Fitting a Three-Helix Minibinder to a C_GCAxxG_C_C Family Protein

The surface this binder covers is mostly helical, a stretch of glycine, alanine and larger hydrophobic side chains with charged residues around it. It belongs to a bacterial C_GCAxxG_C_C family protein. The binder has 74 residues and lays three helices against it.

Target sequence: MCRQLGIEETVVPGIATAFGGGMGGTGSVCGALAGAVMAIGLRHGRRDPSERDAKAYTLTQELRRRFEAAMGHADCRDLTGMDLSTREGVKQFYASDVPRTVCMPAVGVAYKTVVELLQAP

Starting binder sequence: SDDDDDEEFWAFVDFLRSQFFNPAELAVRGVLELDKNGSETKEEGLRKLLKIAEREYNRMKKMFKEFKKKKKKQ

Backbone model:
Amino acid sequence: MCRQLGIEETVVPGIATAFGGGMGGTGSVCGALAGAVMAIGLRHGRRDPSERDAKAYTLTQELRRRFEAAMGHADCRDLTGMDLSTREGVKQFYASDVPRTVCMPAVGVAYKTVVELLQAP
Amino acid sequence: SDDDDDEEFWAFVDFLRSQFFNPAELAVRGVLELDKNGSETKEEGLRKLLKIAEREYNRMKKMFKEFKKKKKKQ
Repeated sequence: MCRQLGIEETVVPGIATAFGGGMGGTGSVCGALAGAVMAIGLRHGRRDPSERDAKAYTLTQELRRRFEAAMGHADCRDLTGMDLSTREGVKQFYASDVPRTVCMPAVGVAYKTVVELLQAP
Repeated sequence: SDDDDDEEFWAFVDFLRSQFFNPAELAVRGVLELDKNGSETKEEGLRKLLKIAEREYNRMKKMFKEFKKKKKKQ
């Protein structure tokens, strides 16, 4: 996958993959929101457990608030209206336009919001 | 003929989830790409990200349709 984009080691950290489908298809936190939280962590994460992480939490709290305000919900199940832990819910999801009409906007909102937060003075 | 418990179906779903249109991967990729391209605006980054998502969505829909077609033949 990363080779198709011409960027090998930094574009898609493997830790993001399992957050798809609301944490592995369980319908929990929207993957787009989780990915944006990971981006906060990459910028403001602790390398040593003794370091402060107050900015990472503060930015994440605000990201979640803004995401919920724009999307109405934070969880995949609520956003999509589908239970991706079941065969029928997964079939319905991939057969529908929901990936395009819900999940793509969620990515857009999460991306825009987190970039704004990370670029604020 | 009932594919509710089909191991093949869940293996295919796992493959789809791992290869195409993963919102978490896209969101973090978008931020990483913006950091690497210092001249890119937020709006340009968003447009690029959504183009990738659209392309991956279309690919996913095609793959899912092909999988369903194969299951009907069996």

All structures and effects on binding described here come from a prediction model, and none is a laboratory measurement. Each design is made from the best design so far and compared with it. Edits are always in the binder, and target residues are identified as such.

Problem: What does D4E+D35L+Y57R, with an edit in each helix, do to the starting binder?

Solution: Predicted binding is reduced, and the edits are dropped. L35 cannot form the salt bridge that D35 makes with target R43. Y57 hydrogen-bonds to target D97 and rests against P99 and R100, whereas R57 lies along target R100, M104 and P105. Position 4 goes from marginal contact to none that lasts. The whole binder also moves, making blame hard to assign.

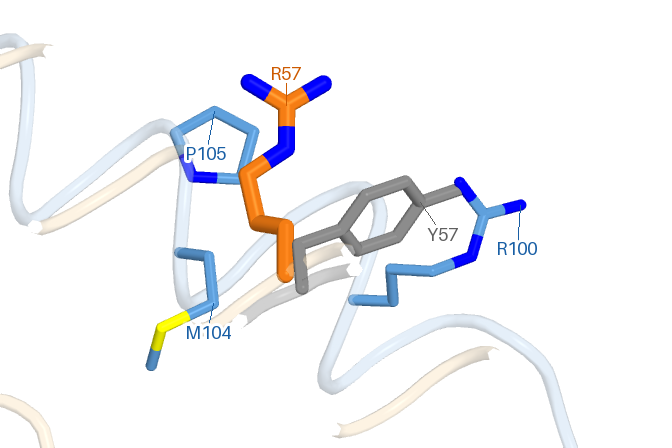
Y57R near target R100, M104 and P105, with the old binder laid onto the new pose, the old side chain gray, the new one orange and target residues blue. Only one of the repeated predictions is pictured each time, with dashes for its possible hydrogen bonds; only those that persist from model to model count as bonds in the text.

Problem: How does D6W+K36S+F64Y fare?

Solution: This design is expected to be a weaker binder and is set aside. W6 spreads over target R87, E88 and K91, where D6 only grazes R87. But Y64 keeps target A95 while losing Y94, and binder F21 leaves target P99, C103 and M104. Position 36 stays off the interface. The lost hydrophobic contacts may outweigh what tryptophan adds.

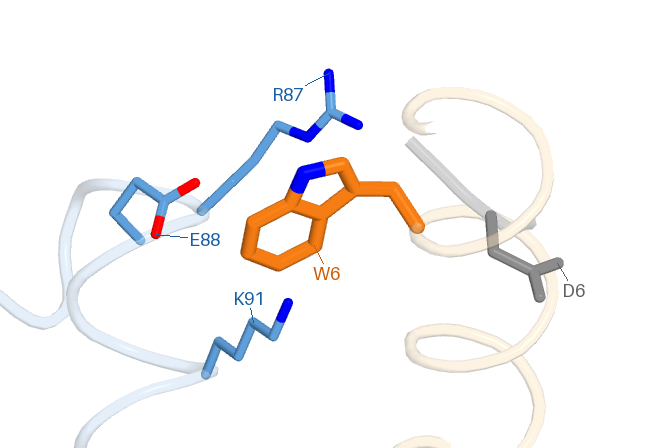
D6W beside target R87, E88 and K91, with the old binder laid onto the new pose.

Problem: What happens with V28L in the second helix?

Solution: The modelled interaction gets stronger, and V28L joins the best design so far. Valine reaches only target G35, while leucine also meets V12, M38 and A39. Glycine and alanine leave room above a helix, and the longer side chain probably fills it.

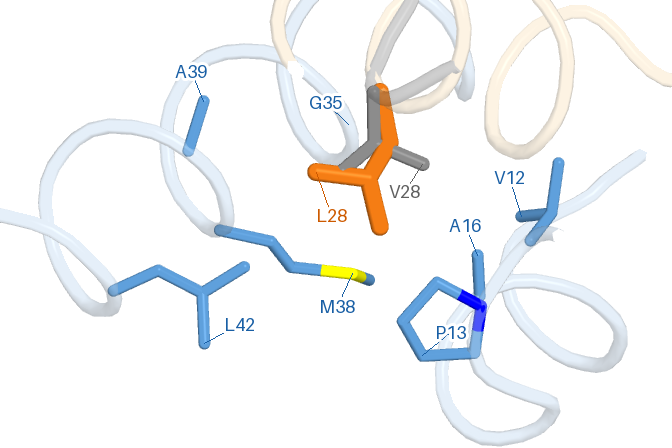
V28L among target V12, P13, A16, G35, M38, A39 and L42.

Problem: Where does A27V+L32I, in the same helix, take the design?

Solution: Predicted binding is improved, and both edits are kept. A27 touches target A32 and G35, and V27 adds A36, V107, A110 and Y111. I32 settles against target P13 and L42, where leucine only brushes L42. Both changes plausibly tighten the nonpolar fit, though their shares cannot be separated.

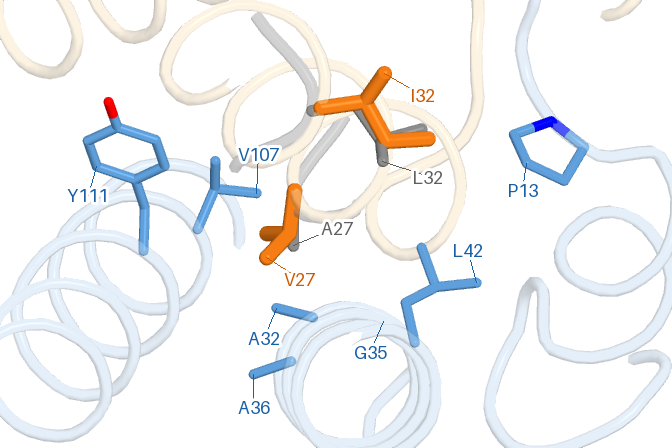
A27V and L32I with target P13, A32, G35, A36, L42, V107 and Y111.

Problem: What is the effect of G30A+D35Q+E54I?

Solution: Predicted binding is essentially unchanged, so none is adopted. In the second helix, A30 makes fuller contact with target Y111 than glycine does, while neutral Q35 gives up the salt bridge to target R43. In the third, I54 touches target M104 just as glutamate does. The effects may be small, or they may cancel.

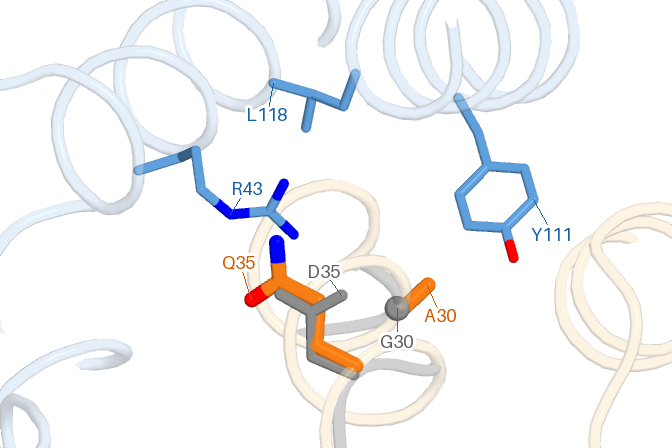
D35Q and G30A near target R43, Y111 and L118.

Problem: How does the binder respond to A24T+E25D+Y57F?

Solution: The modelled interaction gets weaker, and the edits are discarded. Early in the second helix, T24 reaches more of the target than alanine does and hydrogen-bonds to its G31 backbone. The shorter D25, however, loses glutamate's hydrogen bond to target T17 and only skims V12, P13 and A16. F57 keeps target P99 and R100 but has no hydroxyl for D97. Either loss could contribute, as could crowding by threonine.

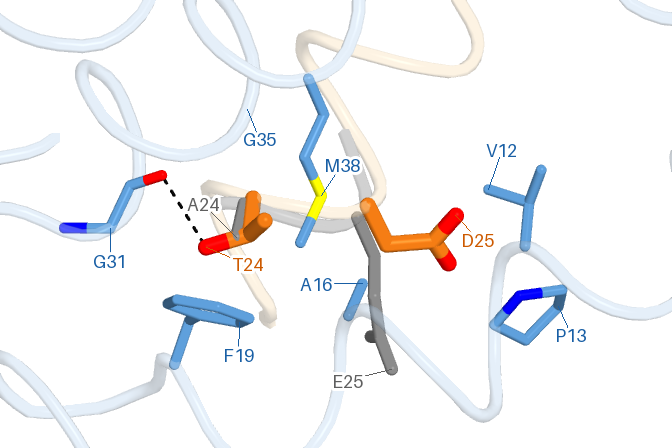
A24T and E25D against target V12, P13, A16, F19, G31, G35 and M38.

Problem: What comes of R29E+K42E+L46H, spanning the second and third helices?

Solution: Predicted binding stays about level, and the best design so far stands. E29 hardly reaches target V12, whereas arginine lies against I7 and V12. E42 retains target V115 but puts a negative charge near E116. H46 keeps target G108 and Y111, loses K112 and gains a hydrogen bond to the G108 backbone, which might offset the repulsion.

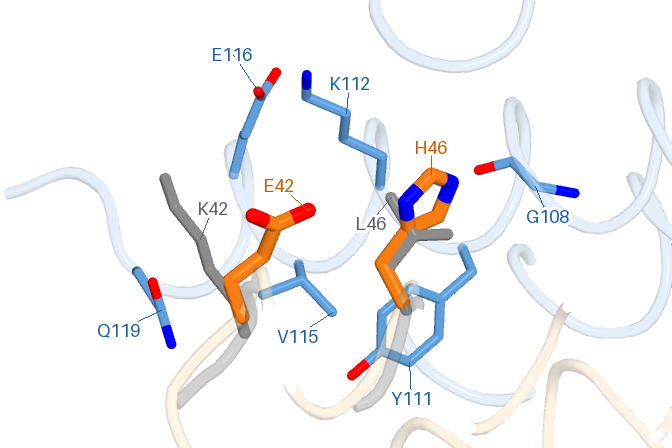
K42E and L46H beside target G108, Y111, K112, V115, E116 and Q119.

Problem: What does V27I+A53F+Y57Q do?

Solution: The result is expected to be a weaker binder, so it is not carried forward. I27 is larger than valine yet loses target Y111. In the third helix, F53 extends alanine's contact with target M104 to C103 and V107, while Q57 keeps only target P99, losing D97 and R100. Overfilling and the missing tyrosine are both possible causes.

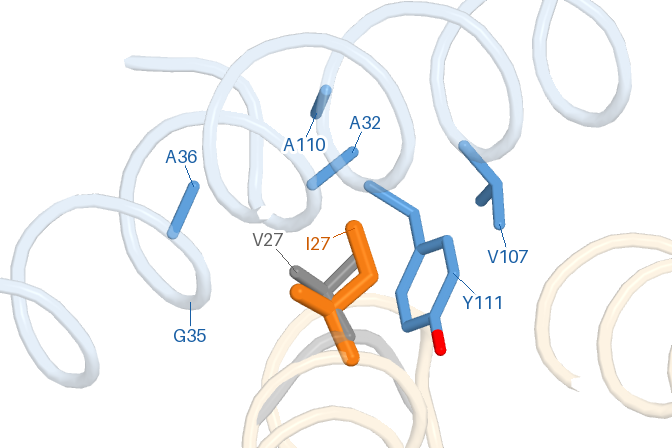
V27I among target A32, G35, A36, V107, A110 and Y111.

Problem: How does F20Y+K42M+L50M compare with the best design so far?

Solution: Predicted binding is improved, and all three edits are kept. In the third helix, M42 lies against target K112 and V115, where lysine meets V115 and E116. M50 settles onto target M104 and G108, which leucine scarcely reaches. Loop position 20 has no lasting target contact with either ring. Flexible, nonpolar methionine may suit these spots, though no edit is isolated.

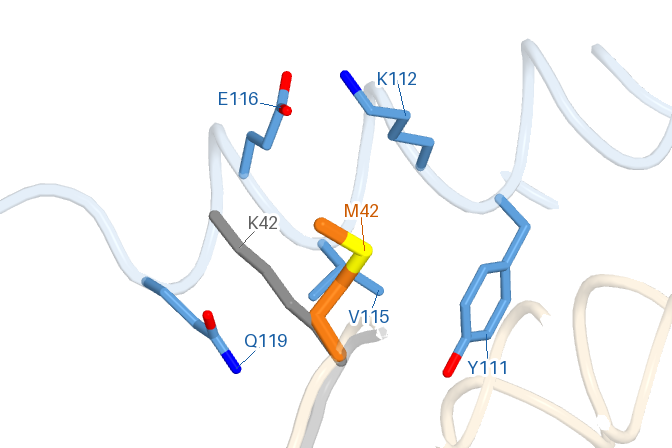
K42M near target Y111, K112, V115, E116 and Q119.

Problem: What happens when D35L+Y57R+K68M is applied to this binder?

Solution: The modelled interaction is about as strong as before, and the edits are left behind. L35 again forfeits the salt bridge to target R43. R57 holds target P99 and R100 but loses D97 and M104, and position 68 remains clear of the target. D35L and Y57R earlier accompanied a predicted weakening, so their effect seems to depend on the surrounding sequence.

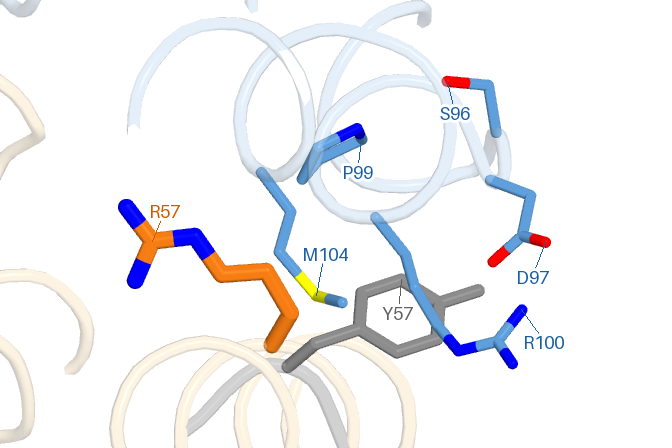
Y57R with target S96, D97, P99, R100 and M104.

Problem: What is the outcome of W10P+P23L+F64M?

Solution: Predicted binding is reduced, and the set is dropped. W10 covers target T86, R87 and V90, but P10 retains only R87, and proline tends to disrupt a helix. Nearby, binder D6 and F9 also lose contacts. M64 merely grazes target K91 and Y94, where phenylalanine rests on Y94 and A95. L23 adds target G31 and C103 to proline's A32 and V107. Removing two aromatic rings is the likelier source of the loss.

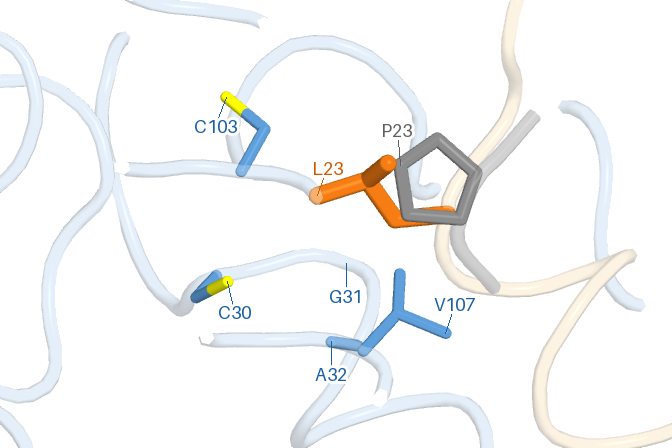
P23L among target C30, G31, A32, C103 and V107.

Problem: What does K71Q do near the end of the third helix?

Solution: Predicted binding is about the same, and K71 stays. Neither side chain keeps in touch with the target, so removing this charge probably matters little to the interface.

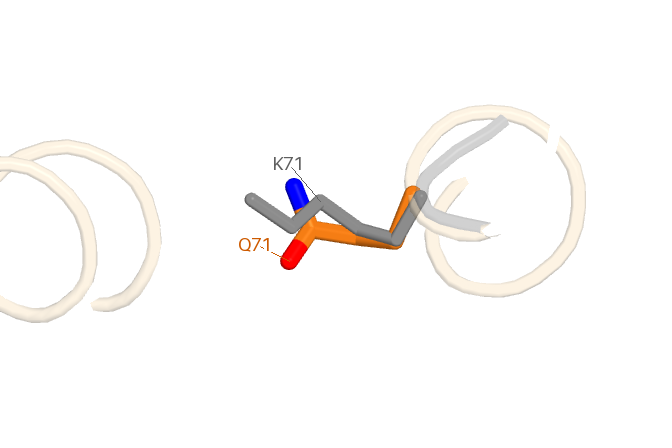
K71Q, with no target residue close enough to be drawn.

Problem: How does R17L in the first helix play out?

Solution: The modelled interaction gets weaker, so arginine is retained. R17 hydrogen-bonds to target Y94 here, and to the L84 backbone in the starting design. Leucine makes no lasting contact, and binder F21 gaining target P99, C103 and M104 does not compensate. This position seems to need a long, polar side chain.

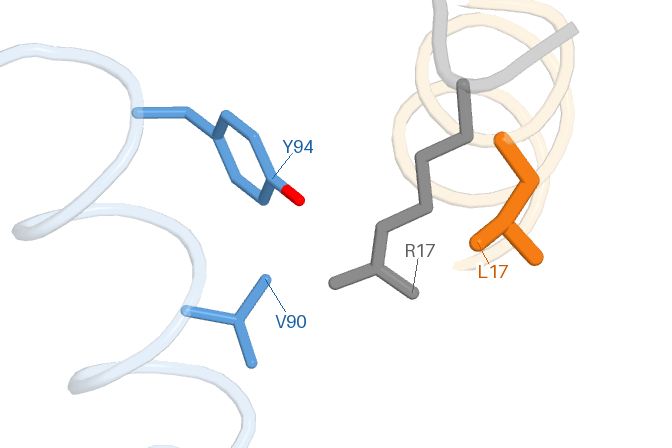
R17L beside target V90 and Y94.

Problem: What follows from M60V in the third helix?

Solution: Predicted binding shows no clear change, and the edit is not kept. Valine touches target Y94 just as methionine does. Binder R17 loses its hydrogen bond to that tyrosine, suggesting that this particular bond does not fully explain arginine's value.

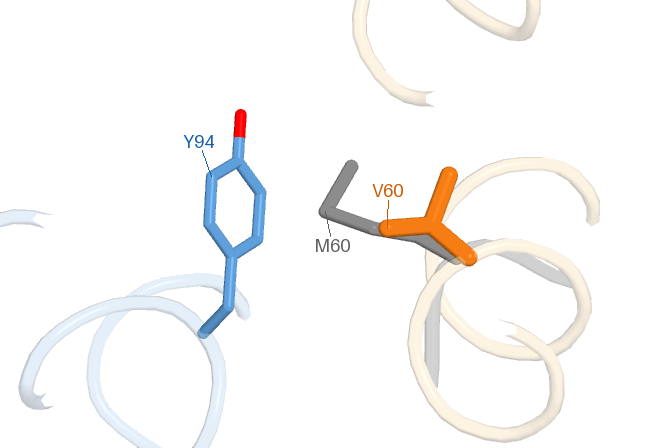
M60V next to target Y94.

Problem: What does P23L+E25P+M60Q bring?

Solution: This design is expected to be a stronger binder and becomes the best design so far. L23 again adds target G31 and C103. P25 keeps target A16 but loses the hydrogen bond to T17, and it sits in the first turn of the second helix, where proline is usually comfortable. Q60 stays against target Y94 and adds a hydrogen bond to it, while binder R17 switches to the target's L84 backbone. The gain belongs to the combination, since P23L also appeared in a design predicted to be weaker.

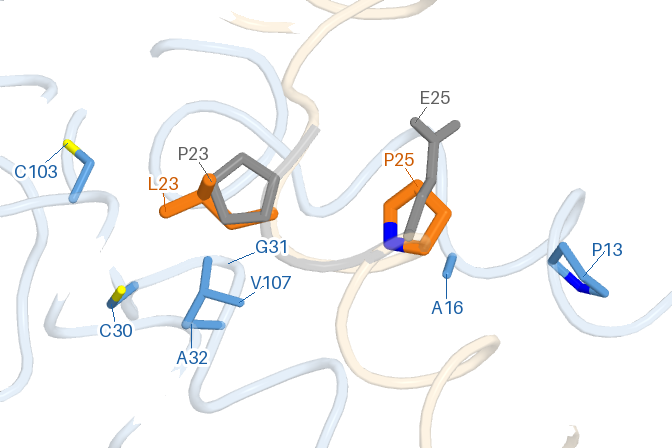
P23L and E25P with target P13, A16, C30, G31, A32, C103 and V107.

Problem: How does G38E+L46H+Y57R fare?

Solution: Predicted binding is sharply reduced, and the edits are discarded. H46 adds target G108 and K112 to leucine's Y111, while R57 keeps target P99 and M104 but loses R100. Binder F9 and W10 also lose some contacts. Position 38 stays off the target, though replacing a loop glycine could strain the turn between helices. The local contacts alone do not explain so large a drop.

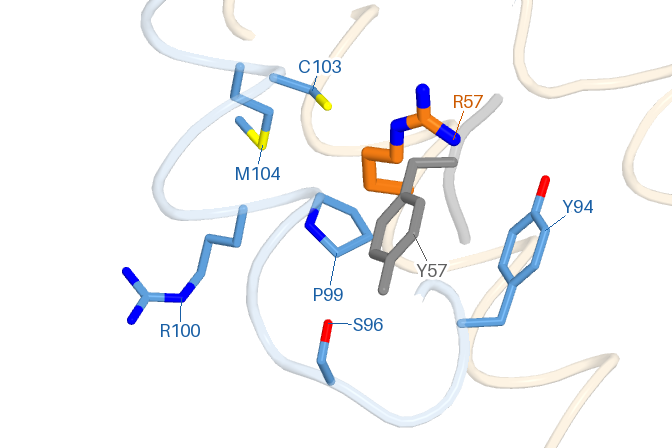
Y57R near target Y94, S96, P99, R100, C103 and M104.

Problem: What does L46H do by itself?

Solution: Predicted binding is essentially unchanged, and L46 remains. Histidine again meets target G108, Y111 and K112, where leucine touches only Y111. The preceding drop therefore probably arises from G38E, Y57R or the way the edits combine.

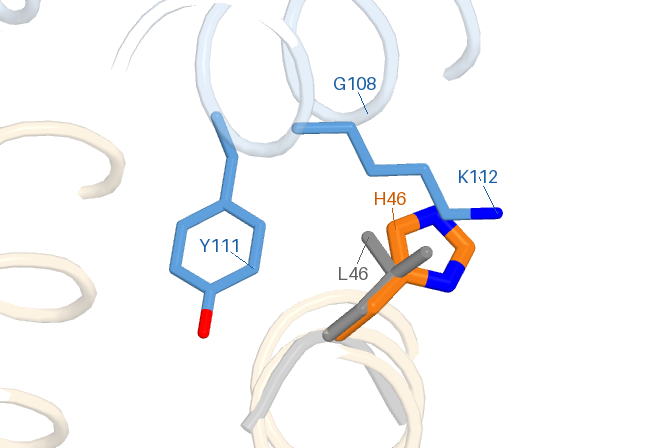
L46H against target G108, Y111 and K112.

The best design overall carries F20Y+P23L+E25P+A27V+L28's parent edit V28L+L32I+K42M+L50M+M60Q. It is expected to be a far stronger binder than the starting design, and its interface is predicted with confidence.

Final binder sequence: SDDDDDEEFWAFVDFLRSQYFNLAPLVLRGVIELDKNGSETMEEGLRKLMKIAEREYNRQKKMFKEFKKKKKKQ

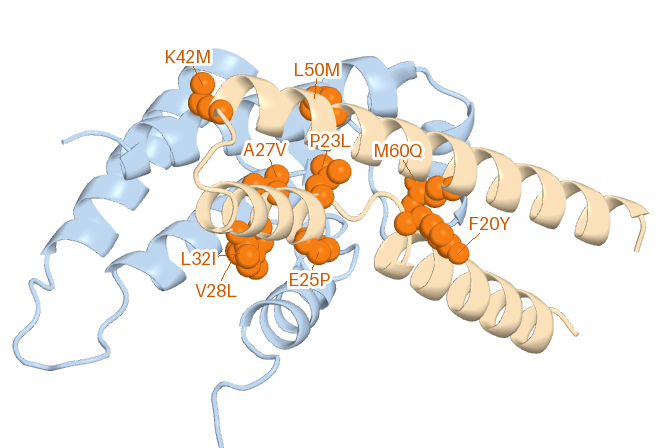
The whole final complex, with the target pale blue, the binder pale orange and side chains that differ from the start as orange spheres.

The predictions favor a second helix that fills the target's small-residue surface around G31, A32, G35 and A39 with well-sized nonpolar side chains. Leucine at binder position 28 has the clearest support. V27 and I32 succeed as a pair, with L23, A24 and V31 completing that face.

On the third helix, the favored design has methionines at 42 and 50, against target V115 and M104, and Q60 and F64 against target Y94. Y57 is worth keeping beside target P99 and R100, since no design replacing it improves predicted binding, although it is never changed alone. On the first helix, the predictions favor aromatic F9 and W10 over target R87 and V90, with R17 as a hydrogen-bond donor.

They argue against leucine at 17 and, less directly, against proline at 10, glutamate at 38 and extra bulk at 27 and 53. Positions 35, 46 and 71 appear more forgiving, and extra contacts alone do not guarantee stronger predicted binding.